# Fitting a nanobody to the helices of an Hpt domain

The surface this nanobody covered belongs to an Hpt domain protein from Bermanella. It is mostly helical, with a patch of greasy side chains bordered by acidic ones.

Target sequence: MSSIDQHQMSELKEIMEDDFQDLIDTYLRDTERKLSDIQQALDAGDSQKVGELAHSLKGASANICALPLSELCATLERQGKSNDLQSSPQILQSIQTEYQSVKTALNQL

Starting nanobody: QVQLVESGGALVQPGGSLRLSCAASGFSGPIYSLRWYRQAPGKEREWVAGMFYVFGSISYEDSVKGRFTISRDDARNTVYLQMNSLKPEDTAVYYCNVRSVGLYWGQGTQVTVSS

Computed backbone of the complex, before any changes:
């Protein structure tokens, strides 16, 4: 499975025209900040914050056609909302790995 | 077809507040971003604040950060710019700019900050 849906991304690029690079740059910057914030919330055991941040990243990733990343974020969101963070470190590691694949794919556009 | 209508510009004293509105209608597709720009007499148009709807990301130019707040009312398809602690250098015509299928500008609304 591709980290980025190429057909949806081509459509998004056509729609955004000159704004496309700003969209990508904004997503990458915001996502790196959110990943840092998720790690901090996880270290603090703040399951509500983990859930809120994961929810936000889930939506952002879907909007730039990164559906595998969005699905991983949905798993972390559910863990946060359930106040059950026992496997959340492993999910966050998977999210960070998938994000690097997404970042590489977005930089090649 | 597509219409963007800014409103809320007025003459206001330094330290005052205004709320600008950008009402959007006639869009057949999603709105991806909305940005506020301003242009003072004899100057280039400059970006003030913006929002990517698709991420919920909001950003502000440094000189307005903390004083201006962008918000939206999805039910009315309207975006607001709340401007507090206004200064004479905020005097400008304010424009909203929307990216959808196409790039659209409003007509502008005049803000004047003067004693």
């Amino acid at each position: 499975m591709s980290s980025i849906d190429q057909h949806q991304m081509s459509e998004l690029k056509e729609i955004m025209e000159d704004d496309f690079q700003d969209l990508i740059d904004t997503y990458l910057r915001d996502t790196e900040r959110k990943l840092s914030d998720i790690q901090q919330a996880l270290d603090a055991g703040d399951s509500q914050k983990v859930g809120e941040l994961a929810h936000s990243l889930k939506g952002a990733s879907a909007n730039i056609c990164a559906l595998p990343l969005s699905e991983l974020c949905a798993t972390l969101e559910r863990q946060g909302k359930s106040n059950d963070l026992q496997s959340s470190p492993q999910i966050l590691q998977s999210i960070q790995t998938e994000y690097q694949s997404v970042k590489t794919a977005l930089n090649q556009l | 077809q597509v219409q963007l209508v800014e409103s809320g510009g007025a003459l206001v004293q330094p330290g005052g507040s205004l709320r600008l509105s950008c009402a959007a209608s006639g869009f057949s597709g999603p709105i991806y971003s909305l940005r506020w720009y301003r242009q003072a007499p004899g100057k280039e148009r400059e970006w003030v604040a913006g929002m990517f709807y698709v991420f919920g990301s909001i950003s502000y130019e440094d000189s307005v950060k903390g004083r201006f707040t962008i918000s939206r009312d999805d039910a009315r398809n309207t975006v607001y710019l709340q401007m507090n602690s206004l200064k004479p250098e905020d005097t400008a015509v304010y424009y909203c700019n929307v990216r959808s299928v196409g790039l659209y500008w409003g007509q502008g609304t005049q803000v004047t900050v003067s004693s």

Every structure and outcome here was predicted by computer, without experimental confirmation. Residues are numbered sequentially along each chain, not by an antibody scheme. Each step made swaps in the working design, the best nanobody so far, and was compared with it.

## Step 1: F52V/S100E

The binder's Phe52, in CDR2, lay against the target's Asp22, Leu23 and Thr26, while Ser100 in CDR3 grazed Ile15. The modelled interaction got weaker, and no reliable pose emerged. Valine may have been too small to replace the ring, or glutamate unwelcome near an acidic surface.

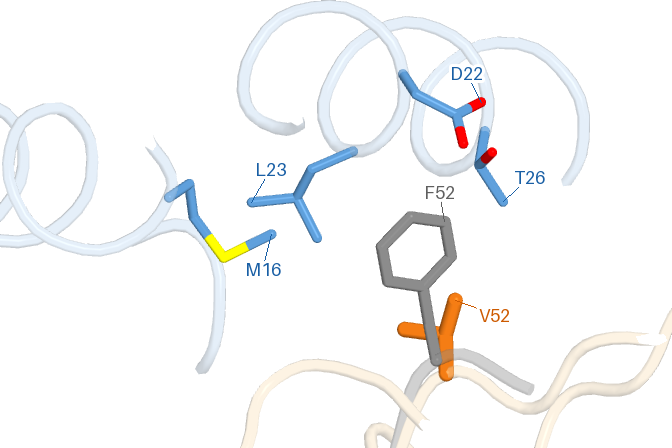
F52V (old side chain gray, new orange) overlaid on the earlier pose, with target Met16, Asp22, Leu23 and Thr26 in blue. Dashes in these pictures mark polar contacts in a single prediction; the discussion ignores those that don't recur across predictions.

## Step 2: F55L

Phe55 in CDR2 touched the target's Leu23, Tyr27, Ala60, Asn63 and Ile64. This swap made the modelled interaction much stronger and entered the working design. Leu55 settled against Leu23, Thr26 and Tyr27, and the binder's Phe52 now reached Met16. A smaller hydrophobic side chain probably let the loop seat better, despite touching less of the target.

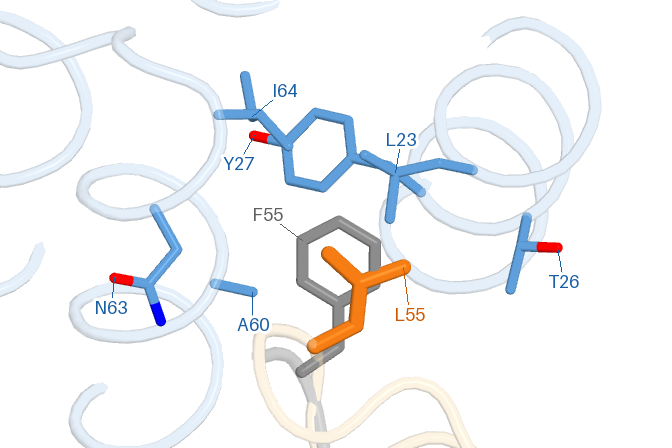
F55L among target Leu23, Thr26, Tyr27, Ala60, Asn63 and Ile64.

## Step 3: S57R/R99K

Ser57 in CDR2 hydrogen-bonded to the target's Asp30. Arg99 in CDR3 formed salt bridges with Glu17 and Asp19, leaned on Met16 and Glu17, and hydrogen-bonded to Met16's backbone. The modelled interaction became far weaker, with no dependable pose. Lysine keeps the charge but lacks arginine's broad hydrogen-bonding tip, which may have mattered, as may the bulk at 57.

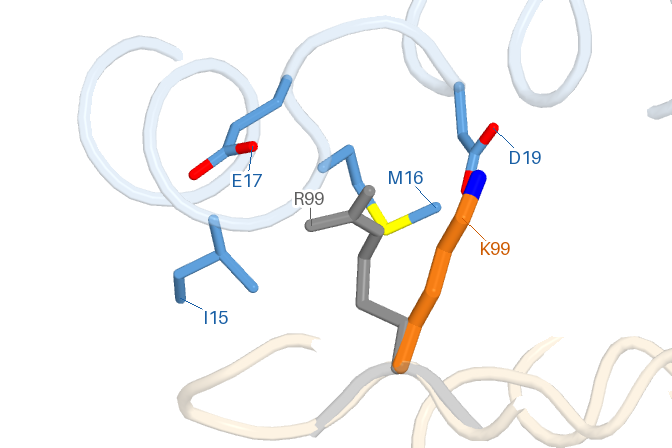
R99K overlaid on the earlier pose, near target Ile15, Met16, Glu17 and Asp19.

## Step 4: S33E/L55I

Ser33 in CDR1 brushed the target's Asp19, and Leu55 rested on Leu23, Thr26 and Tyr27. The modelled interaction hardly changed, so neither swap was kept. Ile55 added Ala60, and Glu33 touched Met16 and Asp19, though this put like charges together. The binder's Val54 traded packing on Asn63 for Leu23, and Arg99 lost its backbone hydrogen bond. Gains and losses may have cancelled.

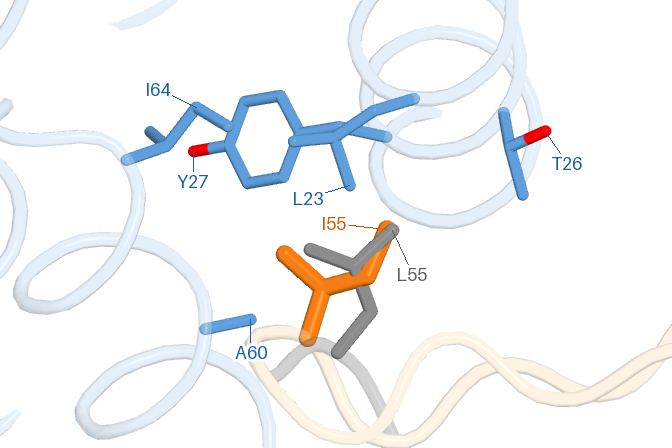
L55I beside target Leu23, Thr26, Tyr27, Ala60 and Ile64.

## Step 5: Y32W/R99L

Tyr32 in CDR1 covered the target's Ile15 and Met16, and Arg99 paired with Glu17 and Asp19. A much weaker modelled interaction followed, without a trustworthy pose. Leucine cannot form salt bridges, a likely cost, although tryptophan's size could also have contributed.

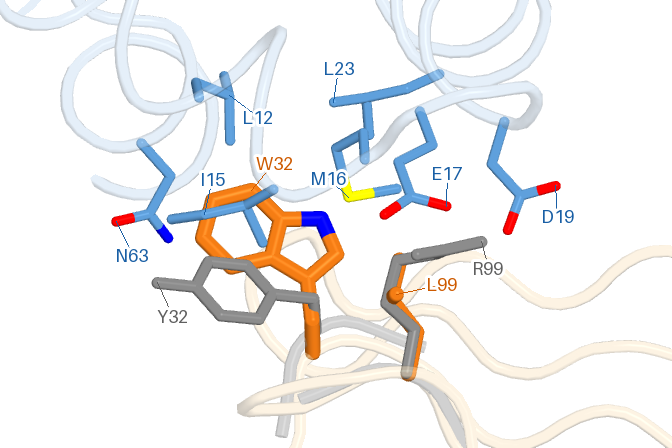
Y32W/R99L overlaid on the earlier pose, with target residues including Ile15, Met16, Glu17 and Asp19.

## Step 6: V54S/L55M

Val54 in CDR2 met the target's Asn63 through packing and a backbone hydrogen bond, while Leu55 sat on Leu23, Thr26 and Tyr27. The modelled interaction weakened sharply, leaving the pose uncertain. Small, polar serine and flexible methionine may have matched this patch less well than the branched hydrophobic pair.

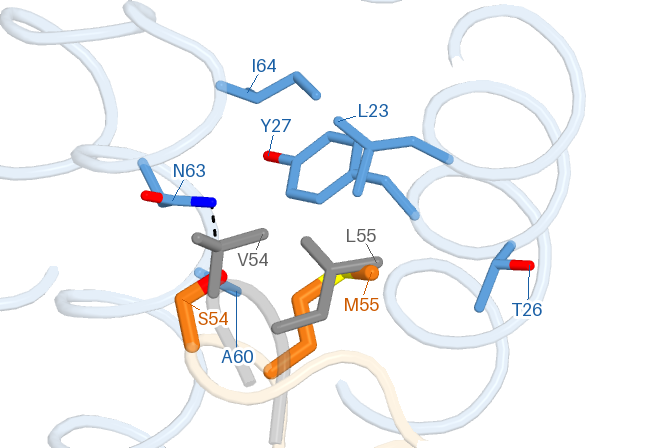
V54S/L55M with target Leu23, Thr26, Tyr27, Ala60, Asn63 and Ile64.

## Step 7: S59A

The binder's Ser59, in CDR2, made only glancing contact with the target's Arg29. With alanine, the modelled interaction got weaker. Ala59 had no consistent target contact. The hydroxyl may have mattered, but so faint a contact does not explain the result.

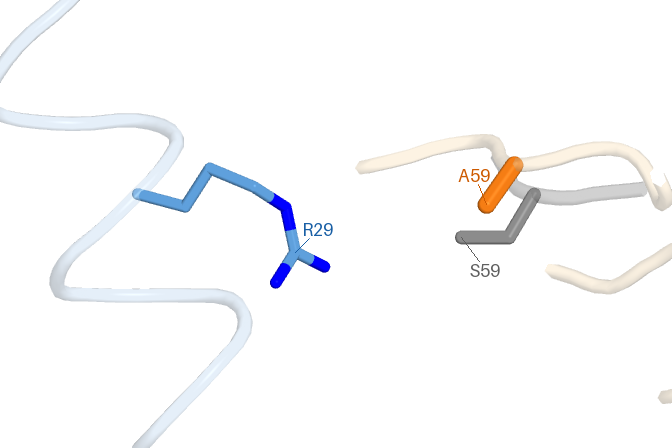
S59A near target Arg29.

## Step 8: F52K/L55F

Phe52 spanned the target's Met16, Asp22, Leu23 and Thr26, next to Leu55 on Leu23, Thr26 and Tyr27. The pair left the modelled interaction much weaker and the pose unresolved. Restoring Phe55 undid step 2, and lysine probably replaced the ring's packing poorly, even with Asp22 nearby.

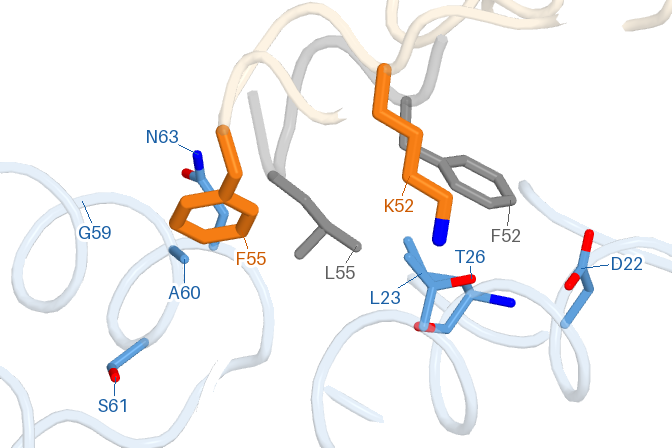
F52K/L55F overlaid on the earlier pose, with target residues including Asp22, Leu23, Thr26 and Ala60.

## Step 9: Y32K/R99I

Tyr32 rested on the target's Ile15 and Met16, while Arg99 bridged Glu17 and Asp19. Here the modelled interaction grew far weaker, and no convincing pose appeared. The swaps put a charge by greasy residues and a greasy residue by charges, and either mismatch could have been responsible.

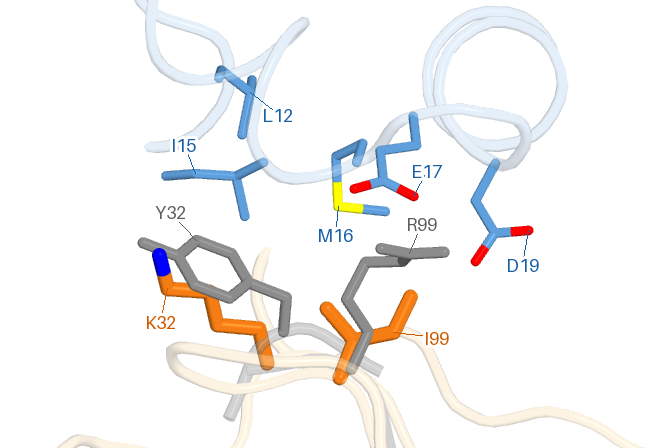
Y32K/R99I overlaid on the earlier pose, by target Leu12, Ile15, Met16, Glu17 and Asp19.

## Step 10: Y32L/V54I

Tyr32 contacted the target's Ile15 and Met16, and Val54 contacted Asn63. The modelled interaction stayed about level, and the working design stood. Leu32 kept the same partners, suggesting that hydrophobic cover mattered more there than a ring. Ile54 held on to Asn63 and also reached Leu23.

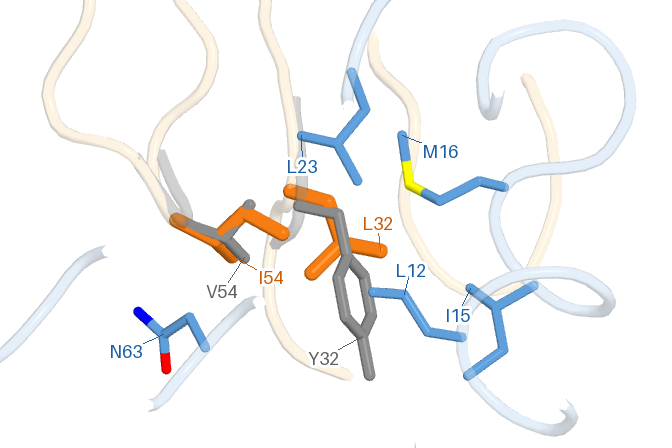
Y32L/V54I with target Leu12, Ile15, Met16, Leu23 and Asn63.

## Step 11: S57Y/S59N

Ser57 hydrogen-bonded to the target's Asp30, and Ser59 skimmed Arg29. Replacing both made the modelled interaction far weaker, with no clear pose. Tyrosine's hydroxyl sits much farther from the backbone, so it may have overshot Asp30, though Asn59 could share the blame.

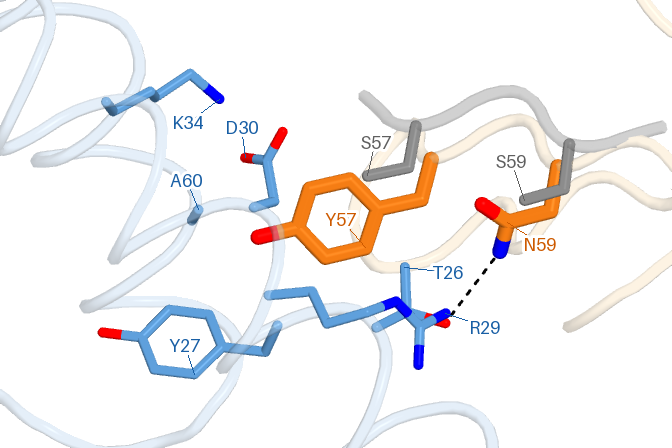
S57Y/S59N near target residues including Thr26, Arg29, Asp30 and Lys34.

## Step 12: V54I/V101R

Val54 touched the target's Asn63, whereas Val101 in CDR3 had no regular partner. The modelled interaction got stronger, and both swaps were carried forward. Ile54 added Leu23 while keeping its backbone bond to Asn63, and Leu55 gained Ala60. Arg101 made no lasting contact, but its charge may have suited the acidic surface. V54I had brought no net gain alongside Y32L, so the credit remained unsettled.

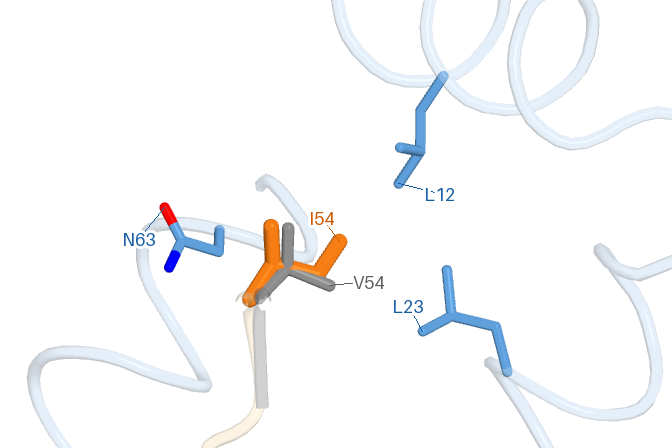
V54I beside target Leu12, Leu23 and Asn63.

## Step 13: I54P/R99Q

Ile54 lay on the target's Leu23 and Asn63. Arg99 paired with Glu17 and Asp19 and hydrogen-bonded to the backbone of Ile15 and Met16. The outcome was a much weaker modelled interaction and no credible pose. Proline restricts the backbone and might have distorted CDR2, while glutamine lacks the charge for salt bridges.

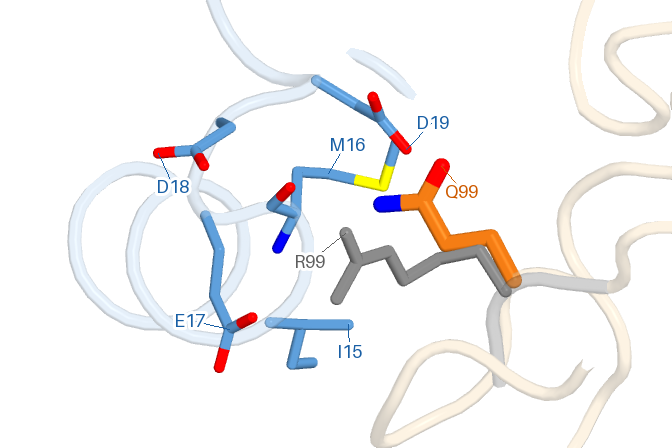
R99Q overlaid on the earlier pose, by target Ile15, Met16, Glu17, Asp18 and Asp19.

## Step 14: I54L/S100T

Ile54 nestled against the target's Leu23 and Asn63, and Ser100 just reached Ile15. Little changed in the modelled interaction, and the swaps were dropped. Both new residues reproduced the old contacts, including the backbone bond to Asn63, as might be expected of such close chemical relatives.

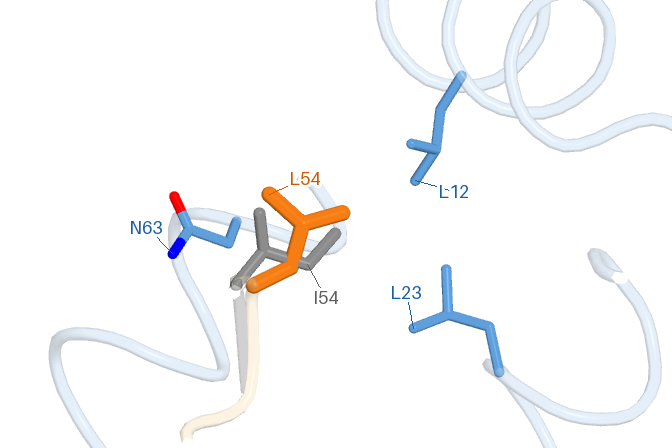
I54L beside target Leu12, Leu23 and Asn63.

## Step 15: G29Y/S33L

In the binder's CDR1, Gly29 had no stable target contact and Ser33 lightly touched the target's Asp19. These swaps strengthened the modelled interaction and joined the working design. Leu33 packed against Asp19, and Arg101 now met Ile15, although the binder's Arg35 lost its salt bridge to Asp22. Leucine may have filled space without the repulsion of Glu33. Tyr29 found no steady partner, but could have helped shape the loop.

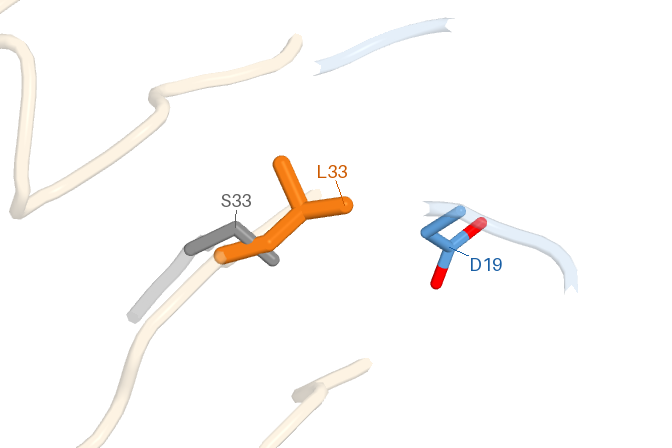
S33L next to target Asp19.

## Step 16: S57F/R99N

Ser57 bonded to the target's Asp30, while Arg99 leaned on Met16 and paired with Glu17 and Asp19. The modelled interaction turned much weaker, and the pose could not be pinned down. Phenylalanine has no hydroxyl and asparagine is short and neutral, so polar anchors were probably lost at both sites.

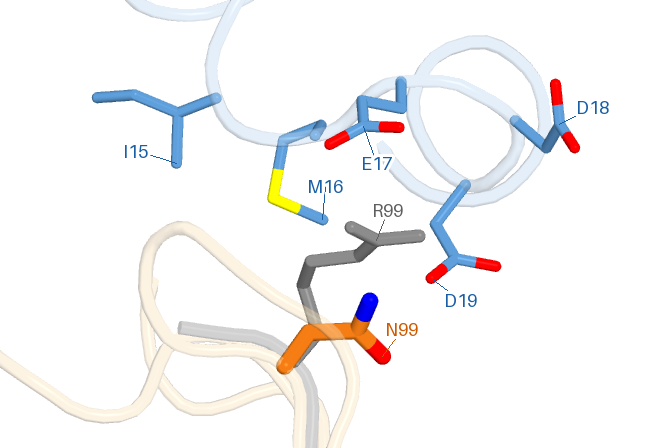
R99N overlaid on the earlier pose, by target Ile15, Met16, Glu17, Asp18 and Asp19.

## Step 17: Y29F/I54T

The binder's Tyr29 had no settled contact, and Ile54 touched the target's Leu23 and Asn63. Together the swaps weakened the modelled interaction. Thr54 kept Asn63 but lost Leu23, and Phe29 remained without a partner. Reduced hydrophobic packing at 54 was a plausible cause, though an indirect effect from 29 was possible.

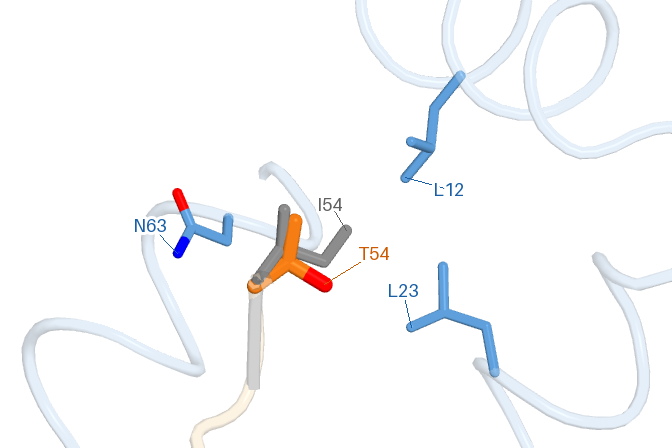
I54T beside target Leu12, Leu23 and Asn63.

## What this target wants from a binder

The best design came from step 15 and carried G29Y/S33L/V54I/F55L/V101R. Its modelled interaction was far stronger than the starting one, and its interface was predicted with confidence.

Final nanobody: QVQLVESGGALVQPGGSLRLSCAASGFSYPIYLLRWYRQAPGKEREWVAGMFYILGSISYEDSVKGRFTISRDDARNTVYLQMNSLKPEDTAVYYCNVRSRGLYWGQGTQVTVSS

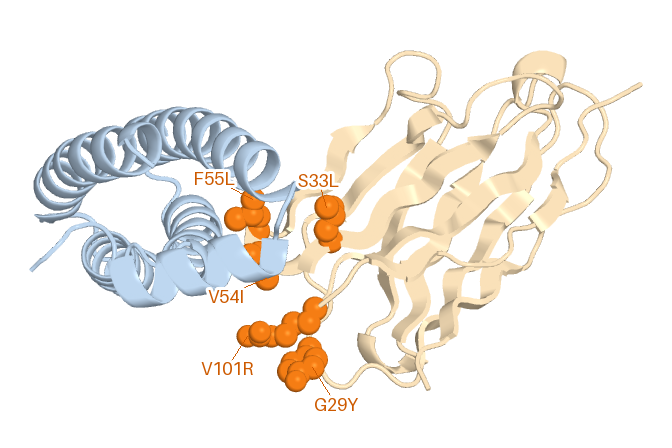
The final complex, target pale blue and binder pale orange, with side chains changed from the start as orange spheres.

The predictions favored hydrophobic side chains of the right size across the middle of the site. The binder's Phe52 covered the target's Met16, Asp22, Leu23 and Thr26. Isoleucine or leucine at binder position 54 reached Leu23 and Asn63, and Leu55 fitted against Leu23, Thr26, Tyr27 and Ala60, the clearest gain from a single swap. In CDR1, Tyr32 covered Leu12, Ile15 and Met16, with leucine apparently tolerated there, and Leu33 rested on Asp19.

Around that core, the predictions favored partners for the target's acids: Arg99 for Glu17 and Asp19, Arg35 for Asp19, and small Ser57 for Asp30. In the final model, Arg101 also formed a salt bridge with Glu11.

They argued against phenylalanine at binder position 55 and alanine at 59. Less certainly, since these swaps always came in pairs, they also argued against replacing Arg99 or Phe52, adding bulk at 57, or putting a polar residue or proline at 54.